# Residue replacements in a nanobody against an addiction module antidote protein

The starting design is a 121-residue nanobody (VHH), modelled against a largely helical surface of its target, an addiction module antidote protein from Gammaproteobacteria. All structures and binding changes here are computed, not measured.

Target sequence: MTKVNAKRVNEITGDYEAWLISHLKNKKAALAHLQVALDEYQQDGDREAFMLSLRHVAIAQGGIAHLANETHLNRENLYRLLSGKGNPTLETLTTILRGMGMRIKLAVA

Starting design: DVQLVESGGGLVQAGGSLRLSCAASGFTFSNSLLYWGRQAPGKGREWVSFISGVFDTVAYASSVKGRFTISRDNAKNTLYLQMNNLKPEDTALYYCAKGKVHGSPSGITSWGQGTQVTVSS

Structure prediction before any mutation:
């Protein structure tokens, strides 16, 4: 079993991220993306990966500054939160999702 | 643990075809982001194609679009790459990889050892 080399990972993934952000401008695609990102988080606990996915949707759905205006969140704090290292409160997460026209629903595992 | 094992490579003349397989285990295959990548001798690595279970969509590098087809069989946990009209410049070690759906470099955590494809003129 071979772990992925970091330099090789950078060479492979660049075109996908550009494609992804363009694709996520569609609201149904953005919702589907976040659902899978949350499932991945529930499997491995990788909060940074989930926050990166949330950042990509925020960028695609009008930008982080727009989201800050919609949610009345401080713009600088929202950028910092969505940098991938953030750990939002439940209130902040639900506020962000509502600002993008989304809400949390639970399903049986 | 995640395992990815490529097969189906070989020596083929220009204009020929090959079908690569990637047997996968240790993760939820049907919702995964999966890639084929390649590395030619003495050259940098490049992506070839990806398939996303999230979007039921595929994409191809411009150098292979129209000639290569990515597909998957969720029942067999197997990813495929059908390569048609092969050219000498397609000669490379081909490998599959699994990524998280965010697509950043940190999300590709597993890939296989690769299968050699050699296209003679």
């Amino acid at each position: 079993m071979t772990k992925v080399n970091a330099k090789r990972v950078n060479e492979i993934t660049g075109d996908y991220e550009a494609w992804l952000i363009s694709h996520l401008k569609n609201k149904k695609a953005a919702l589907a993306h976040l659902q899978v990102a949350l499932d991945e988080y529930q499997q491995d606990g990788d909060r940074e990966a989930f926050m990166l996915s949330l950042r990509h949707v925020a960028i695609a759905q009008g930008g982080i500054a727009h989201l800050a205006n919609e949610t009345h969140l401080n713009r600088e704090n929202l950028y910092r939160l969505l940098s991938g290292k953030g750990n939002p409160t439940l209130e902040t997460l639900t506020t962000i999702l509502r600002g993008m026209g989304m809400r949390i629903k639970l399903a049986v595992a | 643990d995640v395992q990815l094992v490529e097969s189906g490579g070989g020596l083929v003349q220009a204009g020929g075809s090959l079908r690569l397989s990637c047997a996968a285990s240790g993760f939820t295959f049907s919702n995964s982001l999966l890639y084929w990548g390649r590395q030619a001798p003495g050259k940098g690595r490049e992506w070839v194609s990806f398939i996303s279970g999230v979007f039921d969509t595929v994409a191809y590098a411009s150098s292979v679009k129209g000639r290569f087809t990515i597909s998957r069989d969720n029942a067999k946990n197997t990813l495929y790459l059908q390569m048609n009209n092969l050219k000498p410049e397609d000669t490379a070690l081909y490998y599959c990889a699994k990524g998280k759906v965010h697509g950043s470099p940190s999300g590709i955590t597993s890939w296989g050892q690769g299968t050699q494809v050699t296209v003679s003129s």

Numbering runs sequentially along each chain and follows no antibody scheme. In the binder's CDR3 loop, Lys100 forms salt bridges with target Asp44 and Asp46, Val101 lies against target His33, Val36, Ala37 and Glu40, and His102 meets target Ala49, Leu52 and Ser53. From CDR2, Phe50 and Phe55 cover a patch around target Trp19, while Leu33 of CDR1 touches target Tyr16.

Each variant is built from the working design, the best so far, and compared with it. Replacements are always in the binder.

## Alanine in place of Gly99

Q: Suppose alanine takes the place of Gly99. What happens to predicted binding?

A: It likely improves. Gly99 in CDR3 has no steady target contact, and alanine only grazes target Glu40. Because alanine allows fewer backbone shapes, it may steady the loop carrying binder residues 100 to 102. Ala99 enters the working design.

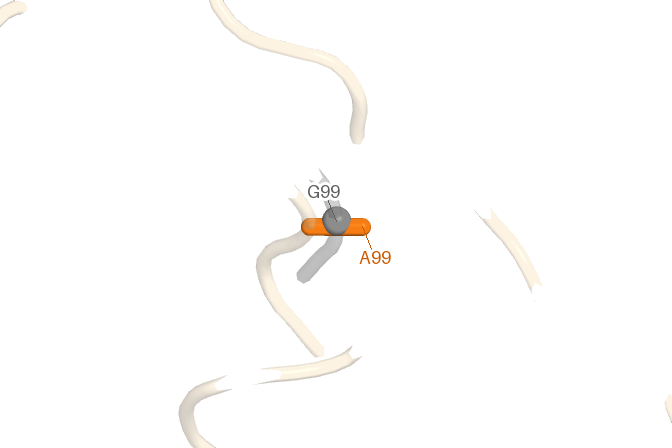
Alanine (orange) in place of Gly99 (gray), with no target residue close enough to be drawn in blue. These views use one predicted model apiece and draw its polar contacts as dashes; the text follows the consensus of the predictions, so the two can differ.

## Tyrosine in place of His102

Q: In the model, does tyrosine in place of His102 tighten or loosen the complex?

A: It loosens the modelled complex greatly. This CDR3 histidine fits against target Ala49, Leu52 and Ser53, whereas the tyrosine variant cannot be placed reliably. The larger ring may not fit there. His102 stays.

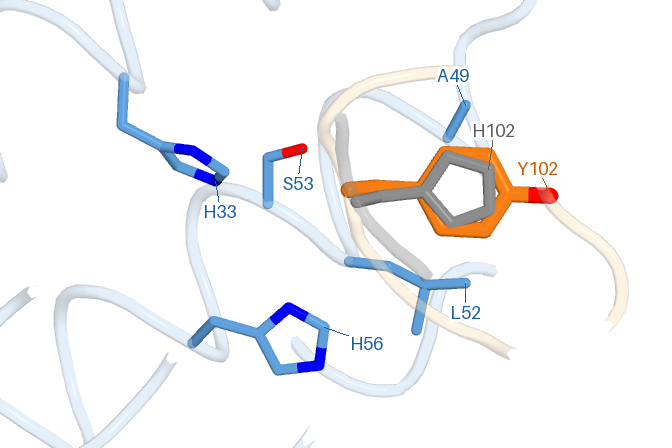
Tyrosine in place of His102, with target His33, Ala49, Leu52, Ser53 and His56.

## Asparagine in place of Pro105

Q: How does the variant with asparagine in place of Pro105 stack up against the working design?

A: Behind it in predicted binding. Pro105 in CDR3 rests on target Val9 and Thr13. Asparagine meets target Val9 and Asn10, and binder Ile108 gains contact with that valine too, so the contacts do not readily explain the decline. Pro105 stays.

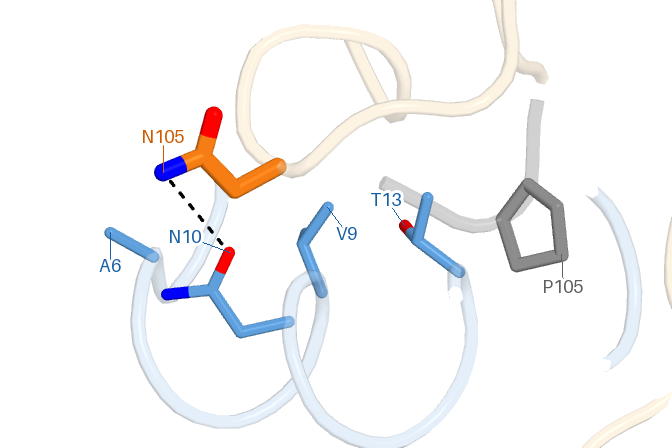
Asparagine in place of Pro105, with the old binder laid onto the new pose near target Ala6, Val9, Asn10 and Thr13.

## Phenylalanine in place of Pro105

Q: Suppose phenylalanine stands in place of Pro105. What is expected of binding?

A: Probably little change. Proline's contacts with target Val9 and Thr13 disappear and phenylalanine finds no lasting partner, which suggests that this packing contributes little. The working design is unchanged.

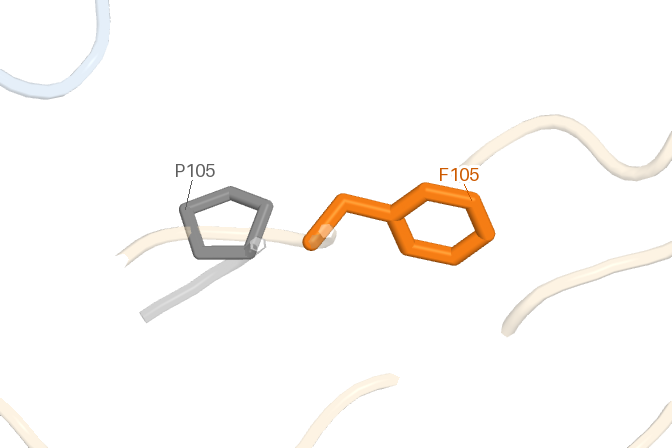
Phenylalanine in place of Pro105, with the old binder laid onto the new pose and no target residue near enough to draw.

## Leucine in place of His102

Q: Does leucine in place of His102 tighten or loosen the modelled complex?

A: It loosens it sharply. Histidine's contacts with target Ala49, Leu52 and Ser53 give way to an uncertain binding arrangement. Since neither tyrosine nor leucine substitutes, the site may need histidine's particular combination of shape and polarity. His102 is kept.

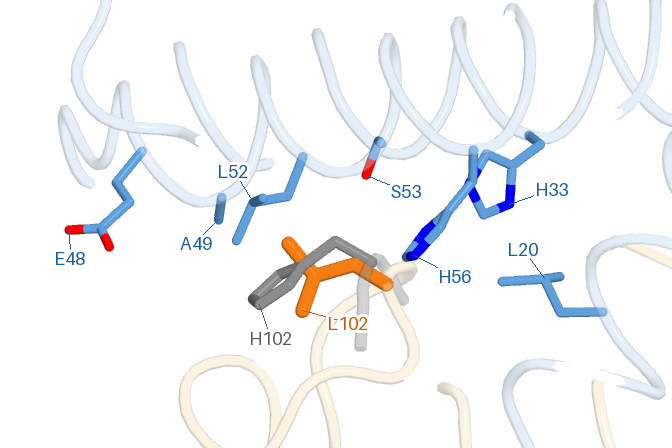
Leucine in place of His102, with target residues including His33, Ala49, Leu52 and Ser53.

## Asparagine in place of Lys100

Q: How does asparagine in place of Lys100 compare with the working design?

A: Far behind it in predicted binding. This CDR3 lysine lies along target Glu40 and pairs its positive charge with target Asp44 and Asp46. With asparagine, the model finds no dependable pose. A short, neutral side chain cannot make those salt bridges, which probably explains the loss. Lys100 remains.

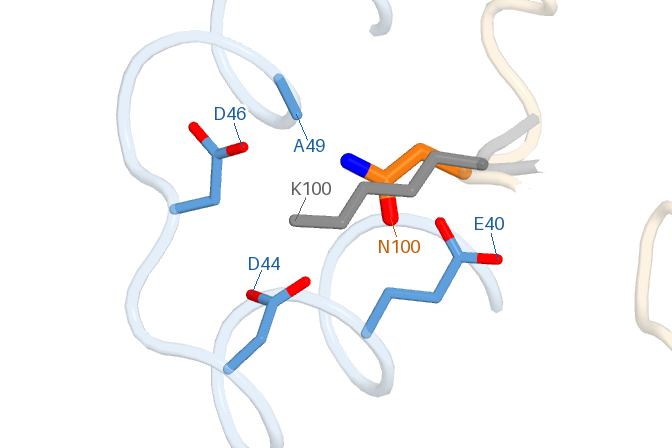
Asparagine in place of Lys100, with target Glu40, Asp44, Asp46 and Ala49.

## Leucine in place of His102 and aspartate in place of Thr109

Q: Suppose the binder has leucine in place of His102 and aspartate in place of Thr109. What happens?

A: Binding is predicted to weaken greatly. Within CDR3, His102 contacts target Ala49, Leu52 and Ser53, while Thr109 has no regular partner. The variant's placement is uncertain. Leucine alone already causes a large drop, and aspartate does not rescue it. Neither is kept.

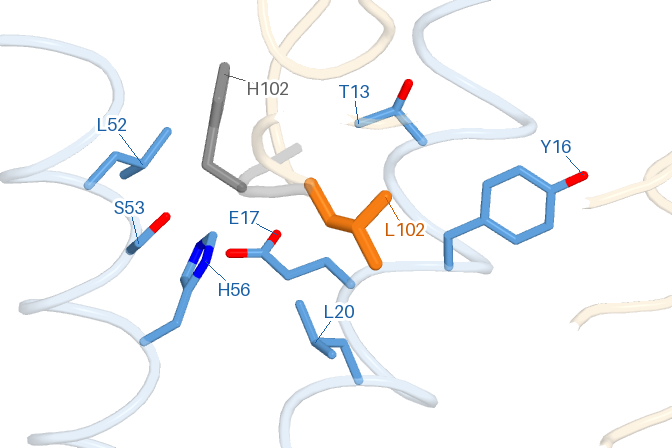
Leucine in place of His102, with target residues including Tyr16, Leu20, Leu52 and Ser53.

## Asparagine in place of Val101

Q: In the model, is the complex tighter or looser with asparagine in place of Val101?

A: The modelled complex is much looser. Val101 in CDR3 nestles against target His33, Val36 and Ala37, and its backbone hydrogen-bonds to target Tyr16 and Glu40. The variant has no trustworthy pose, perhaps because a polar amide is costly to bury on this mostly nonpolar patch. Val101 stays.

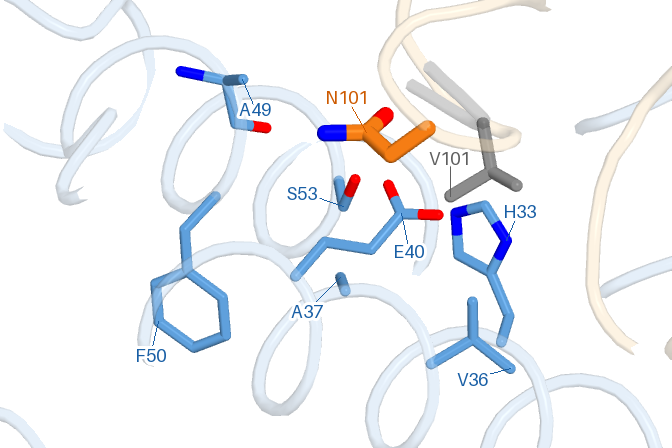
Asparagine in place of Val101, with target residues including His33, Val36, Ala37 and Glu40.

## Aspartate in place of Thr57

Q: Where does aspartate in place of Thr57 stand against the working design?

A: Ahead of it in predicted binding. Thr57 in CDR2 only brushes target Trp19 and His23. Aspartate settles against the tryptophan and hydrogen-bonds to the histidine. A carboxylate is a good acceptor for a histidine NH, a plausible source of the gain. Asp57 is carried forward.

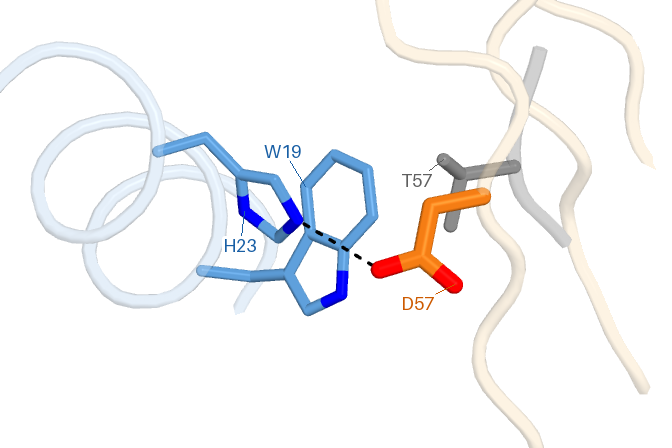
Aspartate in place of Thr57, with target Trp19 and His23.

## Glycine in place of Ala59

Q: Suppose glycine is put in place of Ala59. How does predicted binding respond?

A: It probably weakens a great deal. Ala59 in CDR2 lightly touches target Trp19, while glycine makes no steady contact. Binder Val54 loses target His33, and binder Phe55 loses target Leu20 and His23 while gaining target Ala32. Added flexibility may unsettle the loop's packing. Ala59 is retained.

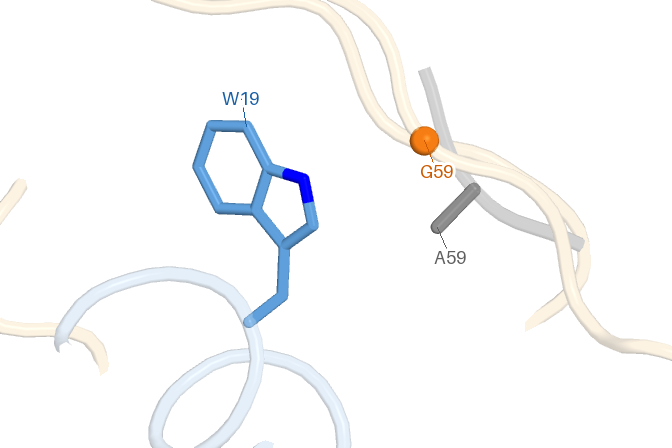
Glycine in place of Ala59, with target Trp19.

## Aspartate in place of Val58 and tyrosine in place of Pro105

Q: Do aspartate in place of Val58 and tyrosine in place of Pro105 tighten or loosen the complex?

A: Together they tighten the modelled complex. Position 58 in CDR2 just skims target Trp19 before and after, while position 105 trades target Thr13 for target Val9. This variant alone cannot assign the credit. Both replacements join the working design.

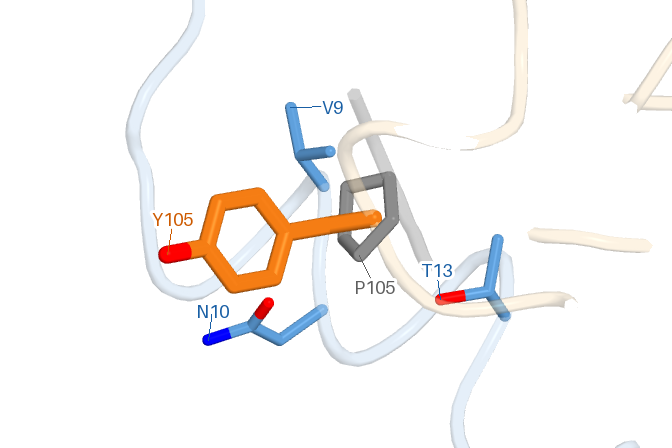
Tyrosine in place of Pro105, with target Val9, Asn10 and Thr13.

## Valine in place of Asp58

Q: How does valine in place of Asp58 stack up against the working design?

A: Far behind it in predicted binding. Tyr105 is still present, so this reversal shows that position 58 matters in this setting. Either residue only skims target Trp19, leaving the effect unexplained by contacts. Asp58 stays.

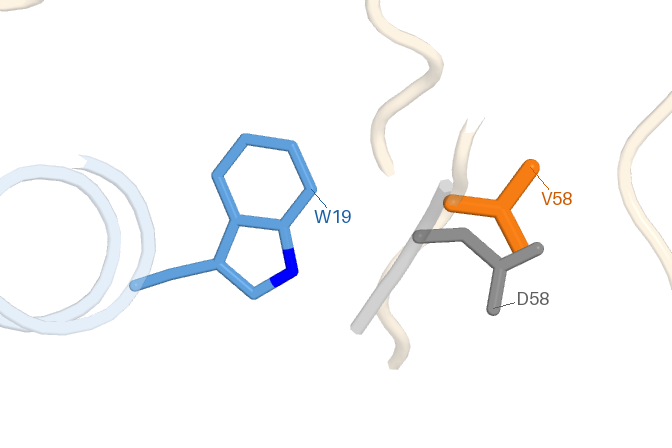
Valine in place of Asp58, with target Trp19.

## Glycine in place of Ser104

Q: Suppose glycine takes the place of Ser104. What happens to binding?

A: It is predicted to improve. A glancing contact from this CDR3 position moves from target Thr13 to target Tyr16. Binder Asp57 gains packing against target His23, and binder His102 against target Leu52, although framework Trp47 loses its packing against target Asp15. Glycine may let the loops seat better. Gly104 is adopted.

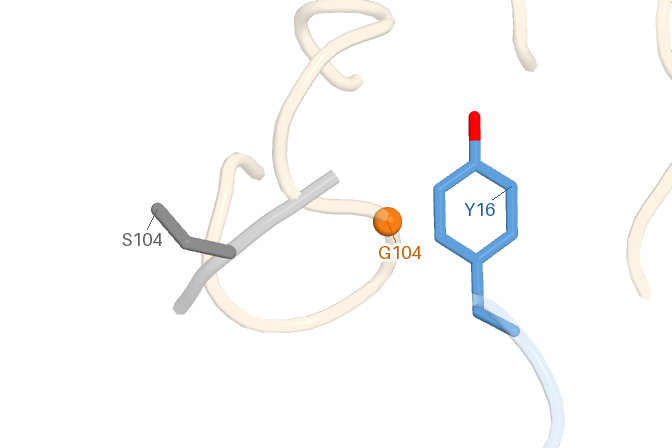
Glycine in place of Ser104, with the old binder laid onto the new pose beside target Tyr16.

## Proline in place of Val54 and serine in place of Gly104

Q: Do proline in place of Val54 and serine in place of Gly104 tighten or loosen the complex?

A: They loosen the modelled complex greatly. Val54 in CDR2 covers target Ala32, His33 and Val36, of which proline keeps only Ala32. Position 104 grazes target Leu52 instead of target Tyr16. The pose shifts, with binder Ser52 and Phe55 losing target Trp19, and Phe55 also losing target Leu20. Proline may distort CDR2, but serine undoes an earlier gain, so the blame cannot be apportioned. Neither is kept.

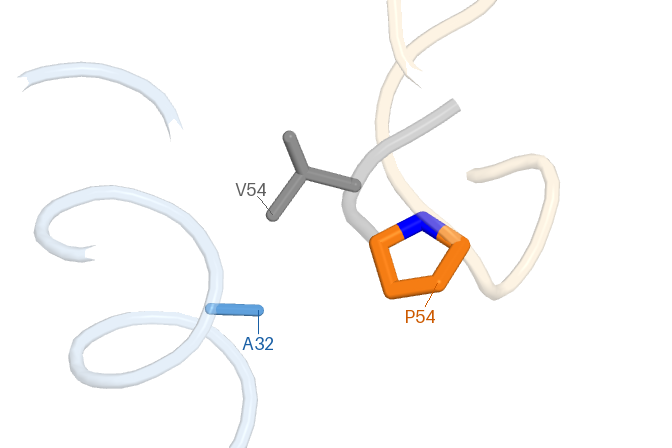
Proline in place of Val54, with the old binder laid onto the new pose beside target Ala32.

## Asparagine in place of Ser52 and glycine in place of Asp58

Q: How does a variant with asparagine in place of Ser52 and glycine in place of Asp58 compare with the working design?

A: Roughly level in predicted binding. In CDR2, Asn52 keeps serine's contact with target Trp19 and adds a hydrogen bond to target Tyr16. The Gly58 backbone hydrogen-bonds to target Trp19, which aspartate only skims. However, binder Phe55 loses packing against target His33, and binder Asp57 against target His23. Gains and losses may cancel, and the working design stands.

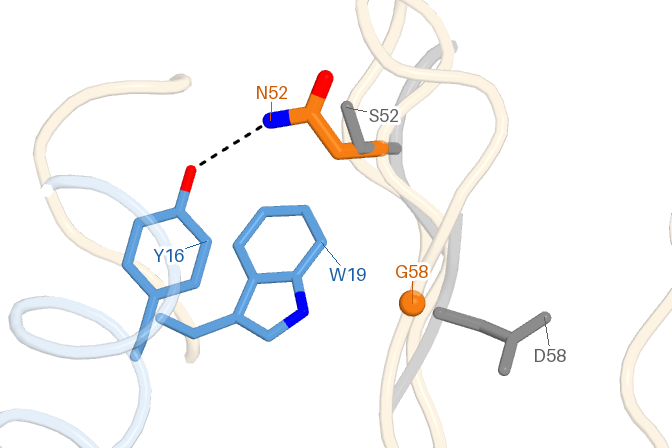
Asparagine in place of Ser52 and glycine in place of Asp58, with target Tyr16 and Trp19.

## Asparagine in place of Phe55

Q: Suppose asparagine stands in place of Phe55. What is expected of binding?

A: It probably becomes far weaker. This CDR2 ring spans target Trp19, Leu20, His23, Leu24, Ala29 and His33. Asparagine scarcely reaches target His23 and Ala29, and binder Val54 loses target Val36. A small polar group presumably leaves this hydrophobic hollow unfilled. Phe55 stays.

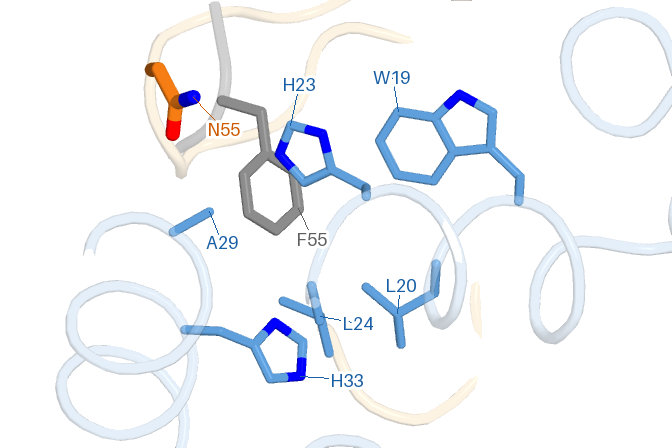
Asparagine in place of Phe55, with target Trp19, Leu20, His23, Leu24, Ala29 and His33.

## Arginine in place of Asp57 and tyrosine in place of Val101

Q: Is the complex tighter or looser with arginine in place of Asp57 and tyrosine in place of Val101?

A: Far looser in the model, with no reliable placement. Asp57 hydrogen-bonds to target His23, and Val101 fits against target His33, Val36 and Ala37. Charge reversal at the first site, extra bulk at the second, or both could be responsible. Neither replacement is carried forward.

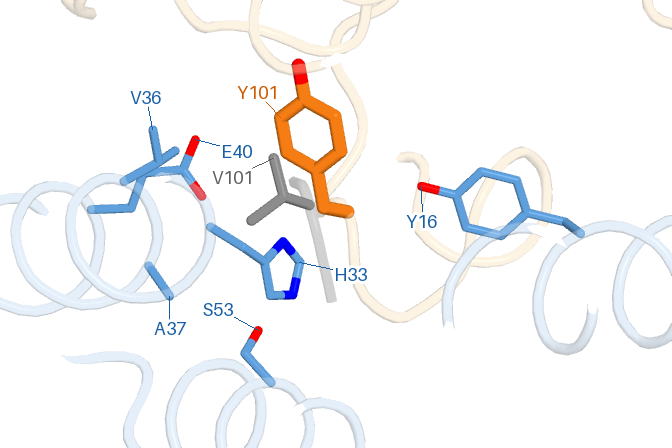
Tyrosine in place of Val101, with target residues including Tyr16, His33, Val36, Ala37 and Glu40.

## Tryptophan in place of Leu33

Q: Where does tryptophan in place of Leu33 stand against the working design?

A: Far behind it in predicted binding. Leu33 in CDR1 leans on target Tyr16, whereas the tryptophan variant cannot be positioned with confidence. Its bulky double ring may crowd the interface. Leu33 remains.

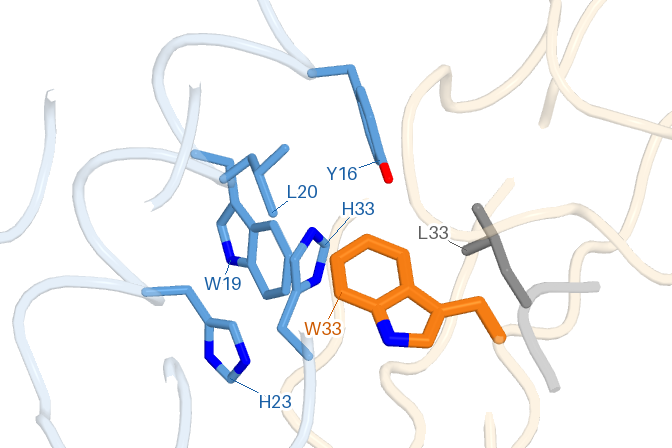
Tryptophan in place of Leu33, with target Tyr16, Trp19, Leu20, His23 and His33.

## What this target wants from a binder

The best design overall carries Asp57, Asp58, Ala99, Gly104 and Tyr105. Its interface is modelled with confidence, and its predicted binding is far better than that of the starting design.

Final design: DVQLVESGGGLVQAGGSLRLSCAASGFTFSNSLLYWGRQAPGKGREWVSFISGVFDDDAYASSVKGRFTISRDNAKNTLYLQMNNLKPEDTALYYCAKAKVHGGYSGITSWGQGTQVTVSS

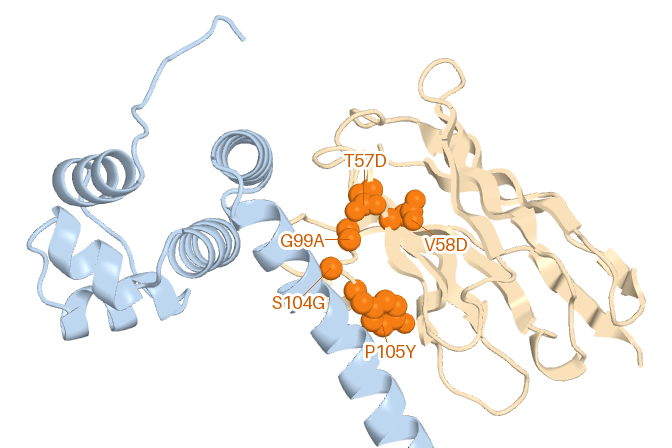
The whole final complex, with the target pale blue, the binder pale orange and the side chains that differ from the start as orange spheres.

In CDR3, the predictions favor a long, positive lysine at 100 for target Asp44 and Asp46, a compact, nonpolar valine at 101 for target His33, Val36 and Ala37, and histidine at 102 for target Ala49 and Leu52. In CDR2, they favor aromatic Phe55 in the hollow beside target Trp19, with Val54 packed alongside and Asp57 hydrogen-bonding to target His23. In CDR1, medium-sized Leu33 suits target Tyr16.

Binder positions with little contact matter too, possibly through loop shape. The predictions prefer alanine to glycine at 59 and 99, glycine to serine at 104, and aspartate to valine at 58, although glycine is tolerated there alongside Asn52. Position 105 accepts proline or an aromatic ring better than asparagine.

The predictions argue against small polar side chains at binder positions 55, 100 and 101, tyrosine or leucine at 102, and the bulk of tryptophan at 33.